Side-chain swaps in a nanobody against a Shewanella response regulator

The target is a response regulator from Shewanella, possibly a single domain of it: MSKKILRIIIADKKHENRLCIEKQLNSLGYFRIITTASFAEASRLAQVENFQVGLVIIEESLIHTEHFNQLRTQSATPNILVYRTQMFTTWDQTLIGLPDIEALRTVMSNF

The starting binder is a nanobody, numbered sequentially along its chain: QVQLQESGGGLVQAGGSLRLSCAASGSLSGIKFMGWYRQAPGKEREFVAGITNAGGAIYADSVKGRFTISRDNDTVYLQMNSLKPEDTAVYYCAASSVFLLYTDRLPDYWGQGTQVTVSS

A model of the two together, with the target as the first chain:
């Protein structure tokens, strides 16, 4: 399995979500991953000089609109993926919104 | 600075097909993702399908296998086959400077919407 050099930050309040996404990215060959529960920490890390972050993956509930707009409008801004976790009820109860491997593969093909 | 114009909505019998178009114009260089969302009466708006700059397609589970999103230059299409009454909604085109999965909160630009009505 090839190792990708892209640096990725995953921001989600829930540890199990961060772990799930990291494992999926590992299966796609991405290992340079930092996880955090904080948008502020994710944003700070994405702006560290000489630490080139290529992608920030953020759960929607962490986002503060003003700081998010600053993050995504700079010319050296990393790519950003935002997702929303939701529970919806079917007759057999299904959780959706967390990126699955197919959705991540689709987004990662842009890198 | 991005304008989105939908077309192609209408009334169709269950099992039928419609093709929606979204023509995008303006300053498109920063757009990473375009997609379709829908809102049925009394319901929250939900993601339907999206397409990335590289042409990768993402679908809500409820439409997989029935709907196909595609792109030709600055126009995005949604081919809707095997339509069901529960697909009845206003369908919105949206565009974003970031990649989006399942969220309707962060698209930067929205079209005016086009009504799709599926009768049984």
């Amino acid at each position: 399995m090839s190792k990708k050099i892209l640096r990725i930050i995953i921001a989600d309040k829930k540890h199990e979500n961060r772990l799930c996404i990291e494992k999926q990215l590992n299966s796609l060959g991405y290992f340079r991953i930092i996880t955090t529960a904080s948008f502020a920490e994710a944003s700070r890390l994405a702006q560290v000089e000489n630490f080139q972050v290529g992608l920030v993956i953020i759960e929607e509930s962490l986002i503060h609109t003003e700081h998010f707009n600053q993050l995504r409008t700079q010319s050296a801004t990393p790519n950003i993926l935002v997702y929303r976790t939701q529970m919806f009820t079917t007759w057999d109860q299904t959780l959706i919104g967390l990126p699955d491997i197919e959705a991540l593969r689709t987004v990662m093909s842009n890198f | 600075q991005v304008q989105l114009q939908e077309s192609g909505g209408g009334l169709v019998q269950a099992g039928g097909s419609l093709r929606l178009s979204c023509a995008a114009s303006g300053s498109l260089s920063g757009i990473k993702f375009m997609g379709w969302y829908r809102q049925a009466p009394g319901k929250e708006r939900e993601f339907v399908a999206g397409i990335t700059n590289a042409g990768g397609a993402i679908y809500a589970d409820s439409v997989k296998g029935r709907f196909t999103i595609s792109r030709d230059n600055d126009t995005v299409y949604l081919q809707m086959n095997s339509l069901k009454p529960e697909d009845t909604a206003v369908y919105y085109c949206a565009a974003s400077s970031v990649f989006l999965l399942y969220t309707d909160r962060l698209p930067d630009y929205w079209g005016q919407g086009t009504q799709v009505t599926v009768s049984s």

All structures and binding effects described here are computed predictions, and none comes from a measurement.

The first design swaps A to I at position 54, F to I at 99 and L to A at 101. In the starting binder, our baseline, A54 of CDR2 rests against target N110 and hydrogen-bonds to it through the backbone. In CDR3, F99 lies among target N79, L81, V107, N110 and F111, and L101 among target L81, Y83, P99 and A103. Their backbones pair with the target strand at I80, V82 and R84. These swaps likely make the nanobody a far looser binder. No reliable pose emerges. Lost hydrophobic bulk is a plausible cause, but the swaps cannot be judged separately.

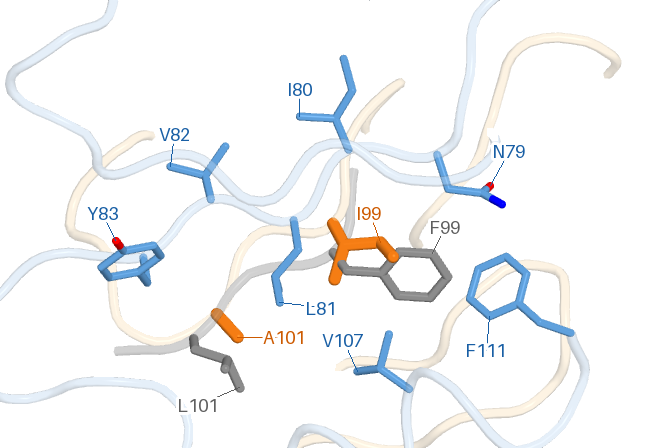
F to I at 99 and L to A at 101 near target L81, Y83 and V107, with old side chains gray, new ones orange and target residues blue. Dashes in these pictures mark polar contacts in a single prediction; the text goes by what most predictions agree on, which may be fewer bonds.

The next design swaps only A to H at position 54, beside target N110. The computed effect on binding is neutral. Histidine keeps the alanine's contacts and adds a hydrogen bond to N110, perhaps too exposed to water to matter.

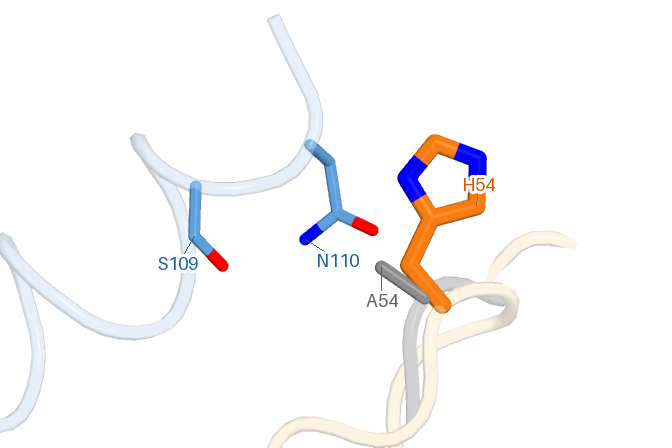
A to H at 54, with target S109 and N110.

Swapping L to E at position 101 replaces the leucine that sits against target L81, Y83, P99 and A103. The variant shows far poorer predicted binding. It has no dependable pose, probably because a carboxylate is costly to bury on this nonpolar patch.

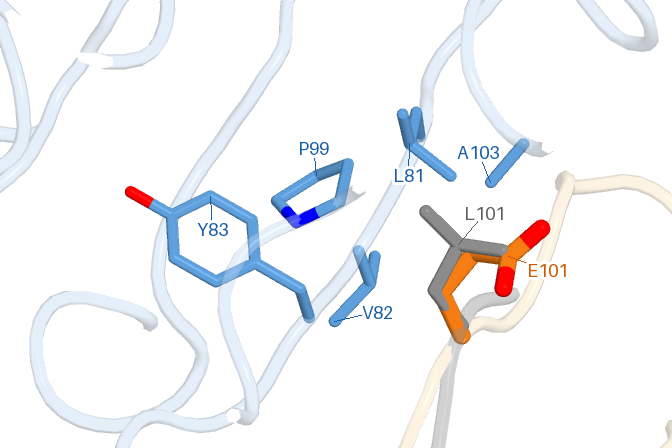
L to E at 101, with target L81, Y83, P99 and A103.

The swap of F to S at position 99 removes the ring lying between the target's L81 strand and V107 helix. Judged against the baseline, the modelled hold is far looser. The binder cannot be placed with confidence, and a small polar serine presumably leaves this hydrophobic site unfilled.

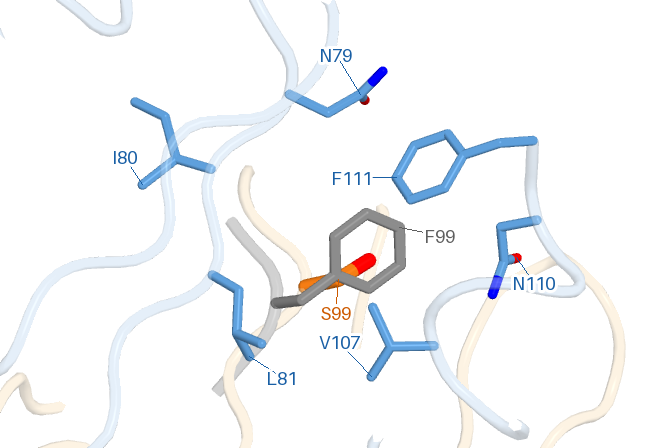
F to S at 99, laid onto the earlier pose, with target L81, V107 and F111.

In CDR2, I to L at position 58 reshapes a side chain that leans on target T106. This likely makes the binder neither tighter nor looser. Leucine keeps that contact and also reaches target A103, so these similarly sized residues seem interchangeable here.

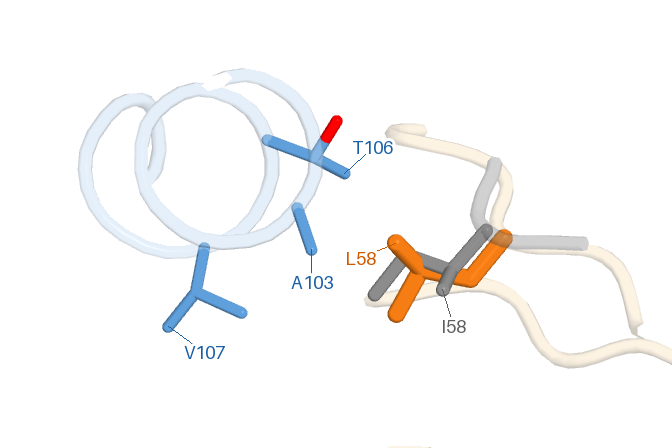
I to L at 58, with target A103, T106 and V107.

Another design swaps L to A at position 100, D to V at 104 and R to G at 105. Binder L100 only grazes target L81 and V82, D104 forms a salt bridge with target R84, and R105 lies against target E60, hydrogen-bonding to its backbone. The prediction for binding is unfavorable. All the new residues make only marginal contact, and binder F99 and L101 lose touch with target F111 and A103, respectively. The missing polar links may explain the decline, though no swap is isolated.

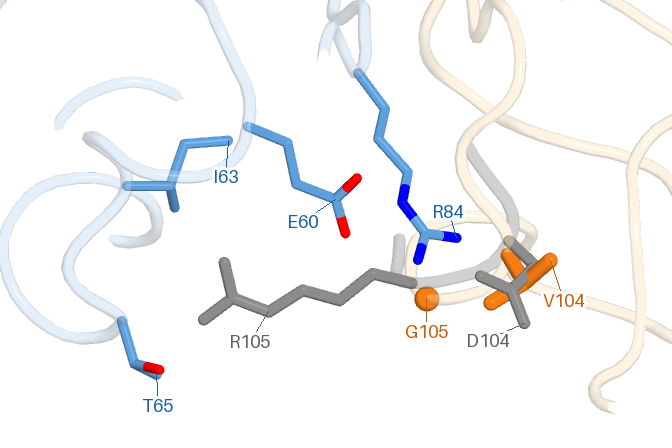
R to G at 105 and D to V at 104, with target E60 and R84.

The following design pairs A to R at position 54, next to target N110, with S to A at 96, where the serine has no lasting target contact. The variant shows better predicted binding and becomes the baseline. R54 adds a hydrogen bond to the backbone of target S109, while A96 stays clear of the target. Elsewhere, binder K64 forms a salt bridge with target D100, although binder D61 also approaches that like charge. The comparison cannot assign the gain to either swap.

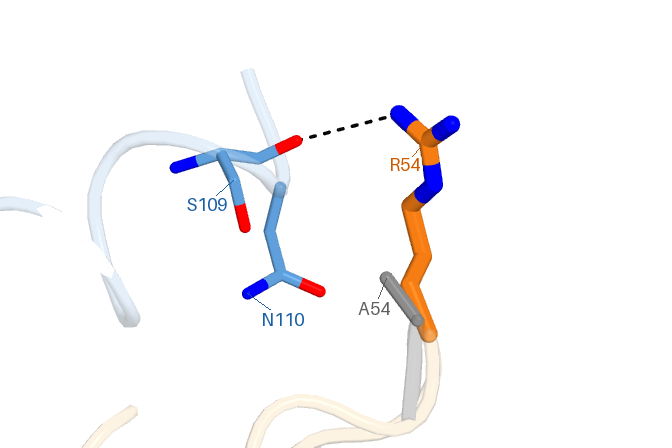
A to R at 54, with target S109 and N110.

Next come V to F at position 98 and D to V at 108. Binder V98 nestles against target F68, R72 and I80, and D108 forms a salt bridge with that same R72. Relative to the baseline, the predicted hold is looser. F98 additionally reaches target V82, but V108 makes no stable contact, and the K64 salt bridge and the contact of F99 with target F111 disappear. Lost charge pairing or crowding by the new ring could be responsible.

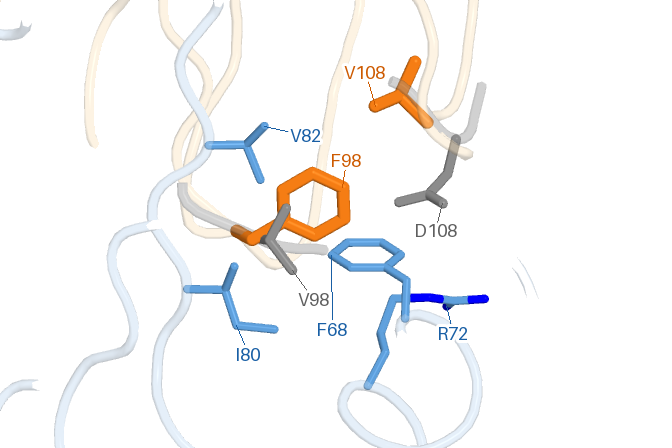
V to F at 98 and D to V at 108, with target F68, R72 and I80.

The swap of L to F at position 106 enlarges a CDR3 residue that touches target F68 and V82. It likely makes a far tighter binder, and this design becomes the baseline. The ring keeps both contacts and extends to target E60 and I63, while binder T103 settles against V82. Phenylalanine appears to fill a largely hydrophobic hollow that leucine only partly occupies.

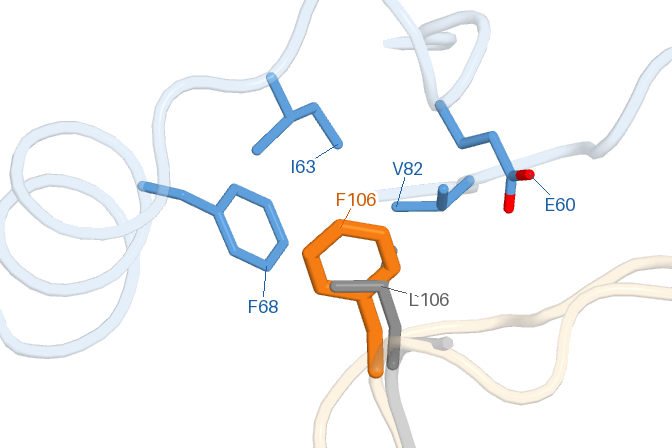
L to F at 106, with target E60, I63, F68 and V82.

T to N at position 103 alters that threonine, which hydrogen-bonds to target E60 as well as touching V82. Here the computed verdict is strongly unfavorable. Asparagine retains a hydrogen bond to E60 but loses V82, and binder R105 no longer rests against E60. The site seems to need threonine's compact, partly nonpolar shape in addition to its polarity.

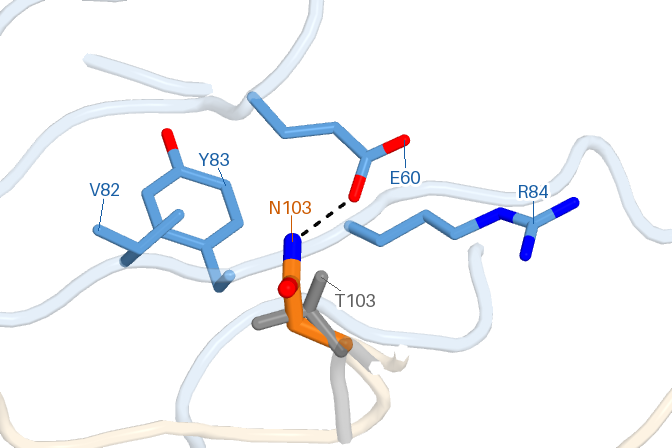
T to N at 103, with target E60, V82 and R84.

A further design swaps R to S at position 54, V to R at 98 and D to L at 108. The old residues engage target S109 and N110, the F68 and I80 patch, and R72, respectively. The variant shows far poorer computed binding. No credible pose is found. Placing an arginine near target R72 while removing its acidic partner could cause repulsion, although the individual effects are unknown.

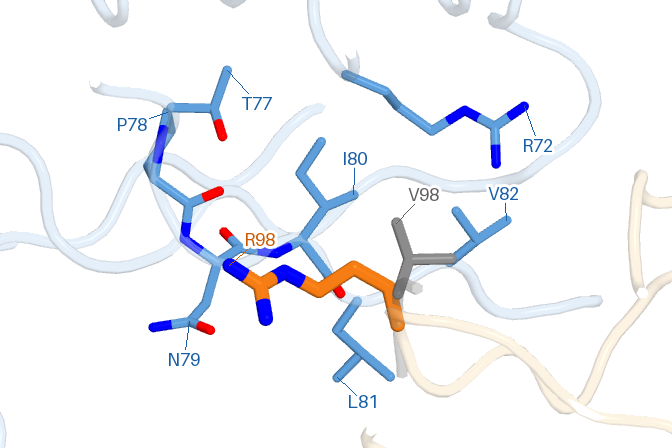
V to R at 98, laid onto the earlier pose, with target R72 and I80.

R to A at position 54 removes the side chain that bonds to the backbone of target S109. Against the baseline, the modelled hold is neither firmer nor looser, and R54 stays. Alanine still touches target N110 and keeps its backbone hydrogen bond there. The arginine therefore seems dispensable in this setting, which cautions against crediting it with the earlier gain.

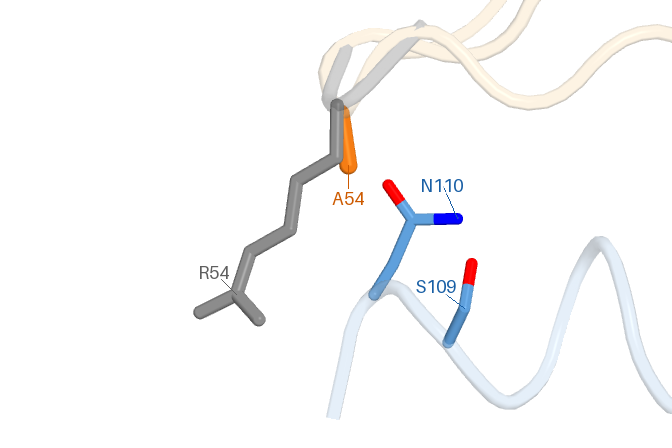
R to A at 54, with target S109 and N110.

The next design swaps G to R at position 56, V to T at 98 and F to Y at 106. Binder G56, in CDR2, merely brushes target T106; V98 touches target F68, R72 and I80; and F106 meets target E60, I63, F68 and V82. Together the swaps likely make a tighter binder, and all enter the baseline. R56 lies along target S109 and N110, hydrogen-bonding to the side chain and backbone of S109. Binder N53 now bonds to N110, and I58 reaches target A103 and V107. T98 retains only I80, and Y106 gives up E60. The closer fit of CDR2 to the helix may supply the gain.

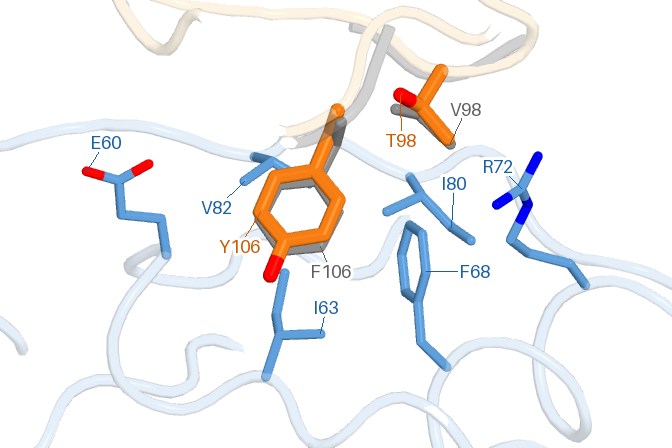
F to Y at 106 and V to T at 98, with target I63, F68, I80 and V82.

R to G at position 56 reverses just one of those swaps, removing the side chain along target S109 and N110. The predicted effect is unfavorable. Glycine scarcely reaches the target, and the added contacts of binder N53 and I58 vanish. This supports a real contribution from R56, possibly by seating CDR2 against the helix.

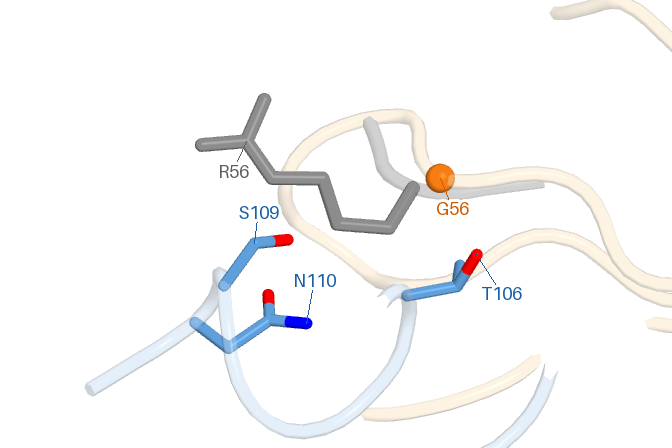
R to G at 56, with target T106, S109 and N110.

Another design combines A to T at position 57, L to V at 100 and Y to F at 106. Binder A57 and L100 only skim target T106 and V82, respectively, while Y106 lies against target I63, F68 and V82. The variant shows far poorer predicted binding. T57 and V100 remain peripheral and F106 regains target E60, but binder I58 loses target A103 and V107, and binder Y102 loses a hydrogen bond to target D100. Since F106 serves well earlier, the new branched residues may distort their loops, but the contacts do not settle the cause.

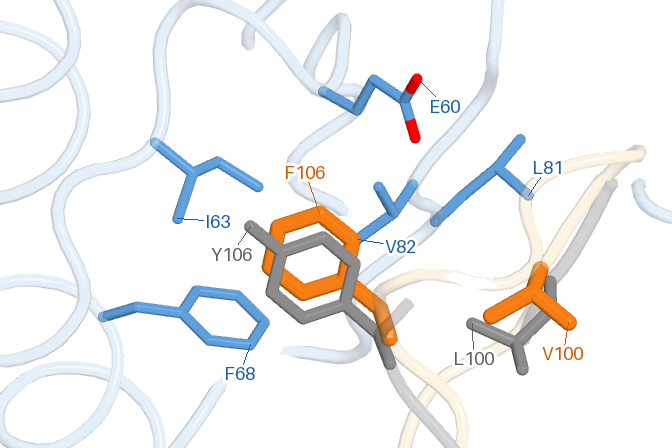
Y to F at 106 and L to V at 100, with target I63, F68, L81 and V82.

R to V at position 56 exchanges the arginine bonded to target S109 for a short nonpolar residue. Compared with the baseline, the computed hold is about as firm, and R56 is kept. Valine forgoes the S109 hydrogen bonds but sits against target T106 and N110. Given the glycine result, covering the helix appears to matter more than charge or hydrogen bonding.

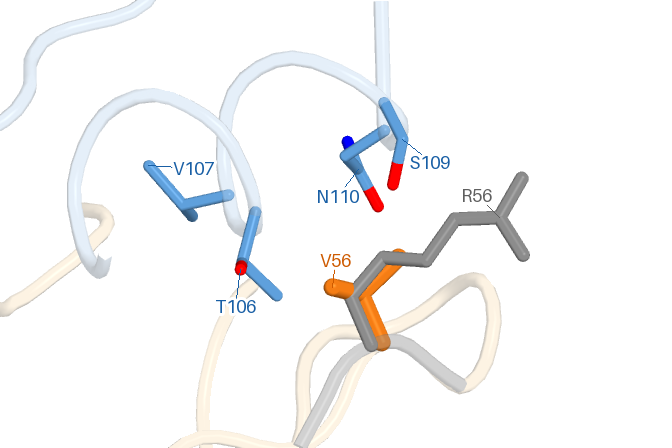
R to V at 56, with target T106, S109 and N110.

L to Y at position 100 changes a residue that only just meets target V82. This likely makes the nanobody a far looser binder. No trustworthy pose results, and the leucine's sparse contacts do not explain why. A bulky ring between F99 and L101 might disturb their pairing with the target strand.

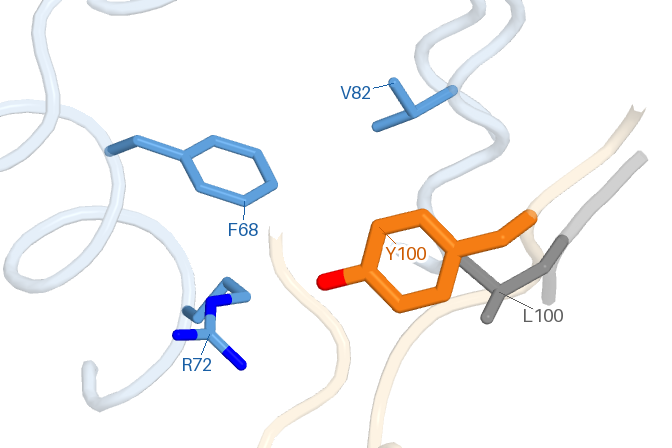
L to Y at 100, with target F68, R72 and V82.

The next design swaps K to N at position 32, R to G at 56 and I to V at 58. Binder K32, in CDR1, hydrogen-bonds to target N79, R56 engages target S109 and N110, and I58 spans target A103, T106 and V107. The prediction is strongly unfavorable. N32 and G56 hardly reach the target, and V58 keeps only T106. The decline exceeds that for G56 alone, suggesting that shortening position 32, 58 or both adds a cost.

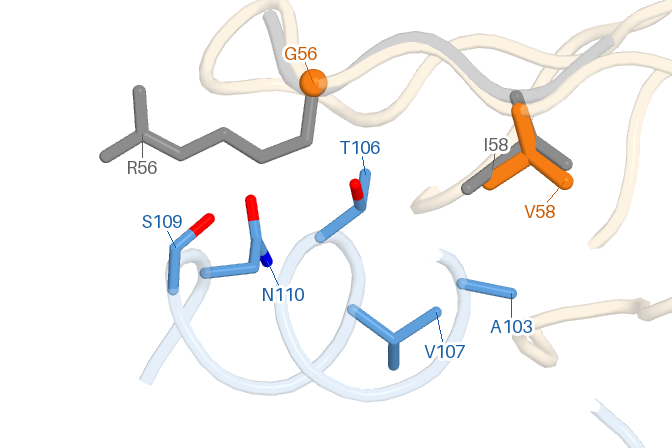
I to V at 58 and R to G at 56, with target A103, T106, V107 and S109.

The best design overall carries R54, R56, A96, T98 and Y106. It has a confidently modelled interface and is predicted to bind far better than the starting nanobody.

Its sequence is: QVQLQESGGGLVQAGGSLRLSCAASGSLSGIKFMGWYRQAPGKEREFVAGITNRGRAIYADSVKGRFTISRDNDTVYLQMNSLKPEDTAVYYCAAASTFLLYTDRYPDYWGQGTQVTVSS

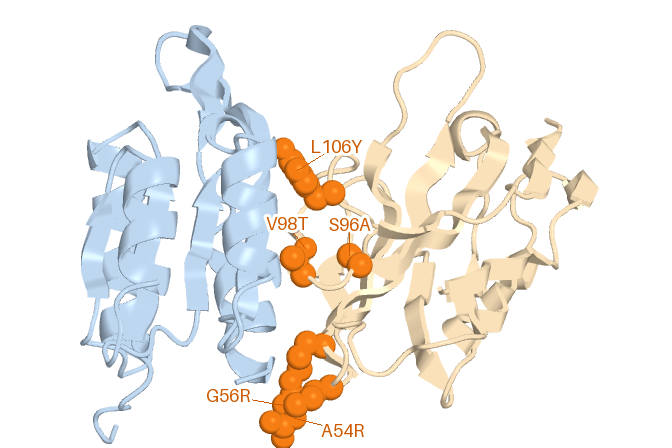
The whole final complex, with the target pale blue, the binder pale orange and side chains that differ from the start as orange spheres.

Against this target, the predictions favor a CDR3 that pairs its backbone with the strand from I80 to R84 and covers the nonpolar surface on either side. The binder needs large hydrophobic residues at 99 and 101, here F and L, and benefits from an aromatic ring at 106 against target I63, F68 and V82. Threonine suits 103, where it meets both target E60 and V82. Aspartates at 104 and 108, facing target R84 and R72, seem worth keeping, though they are only changed alongside other residues. In CDR2, the predictions favor a side chain at 56 that reaches the helix, either R or V, and accept I or L at 58 and A, H or R at 54. They argue against a small polar residue at 99, an acid at 101, asparagine at 103, glycine at 56 and tyrosine at 100, a position that matters despite its slight contact with the target.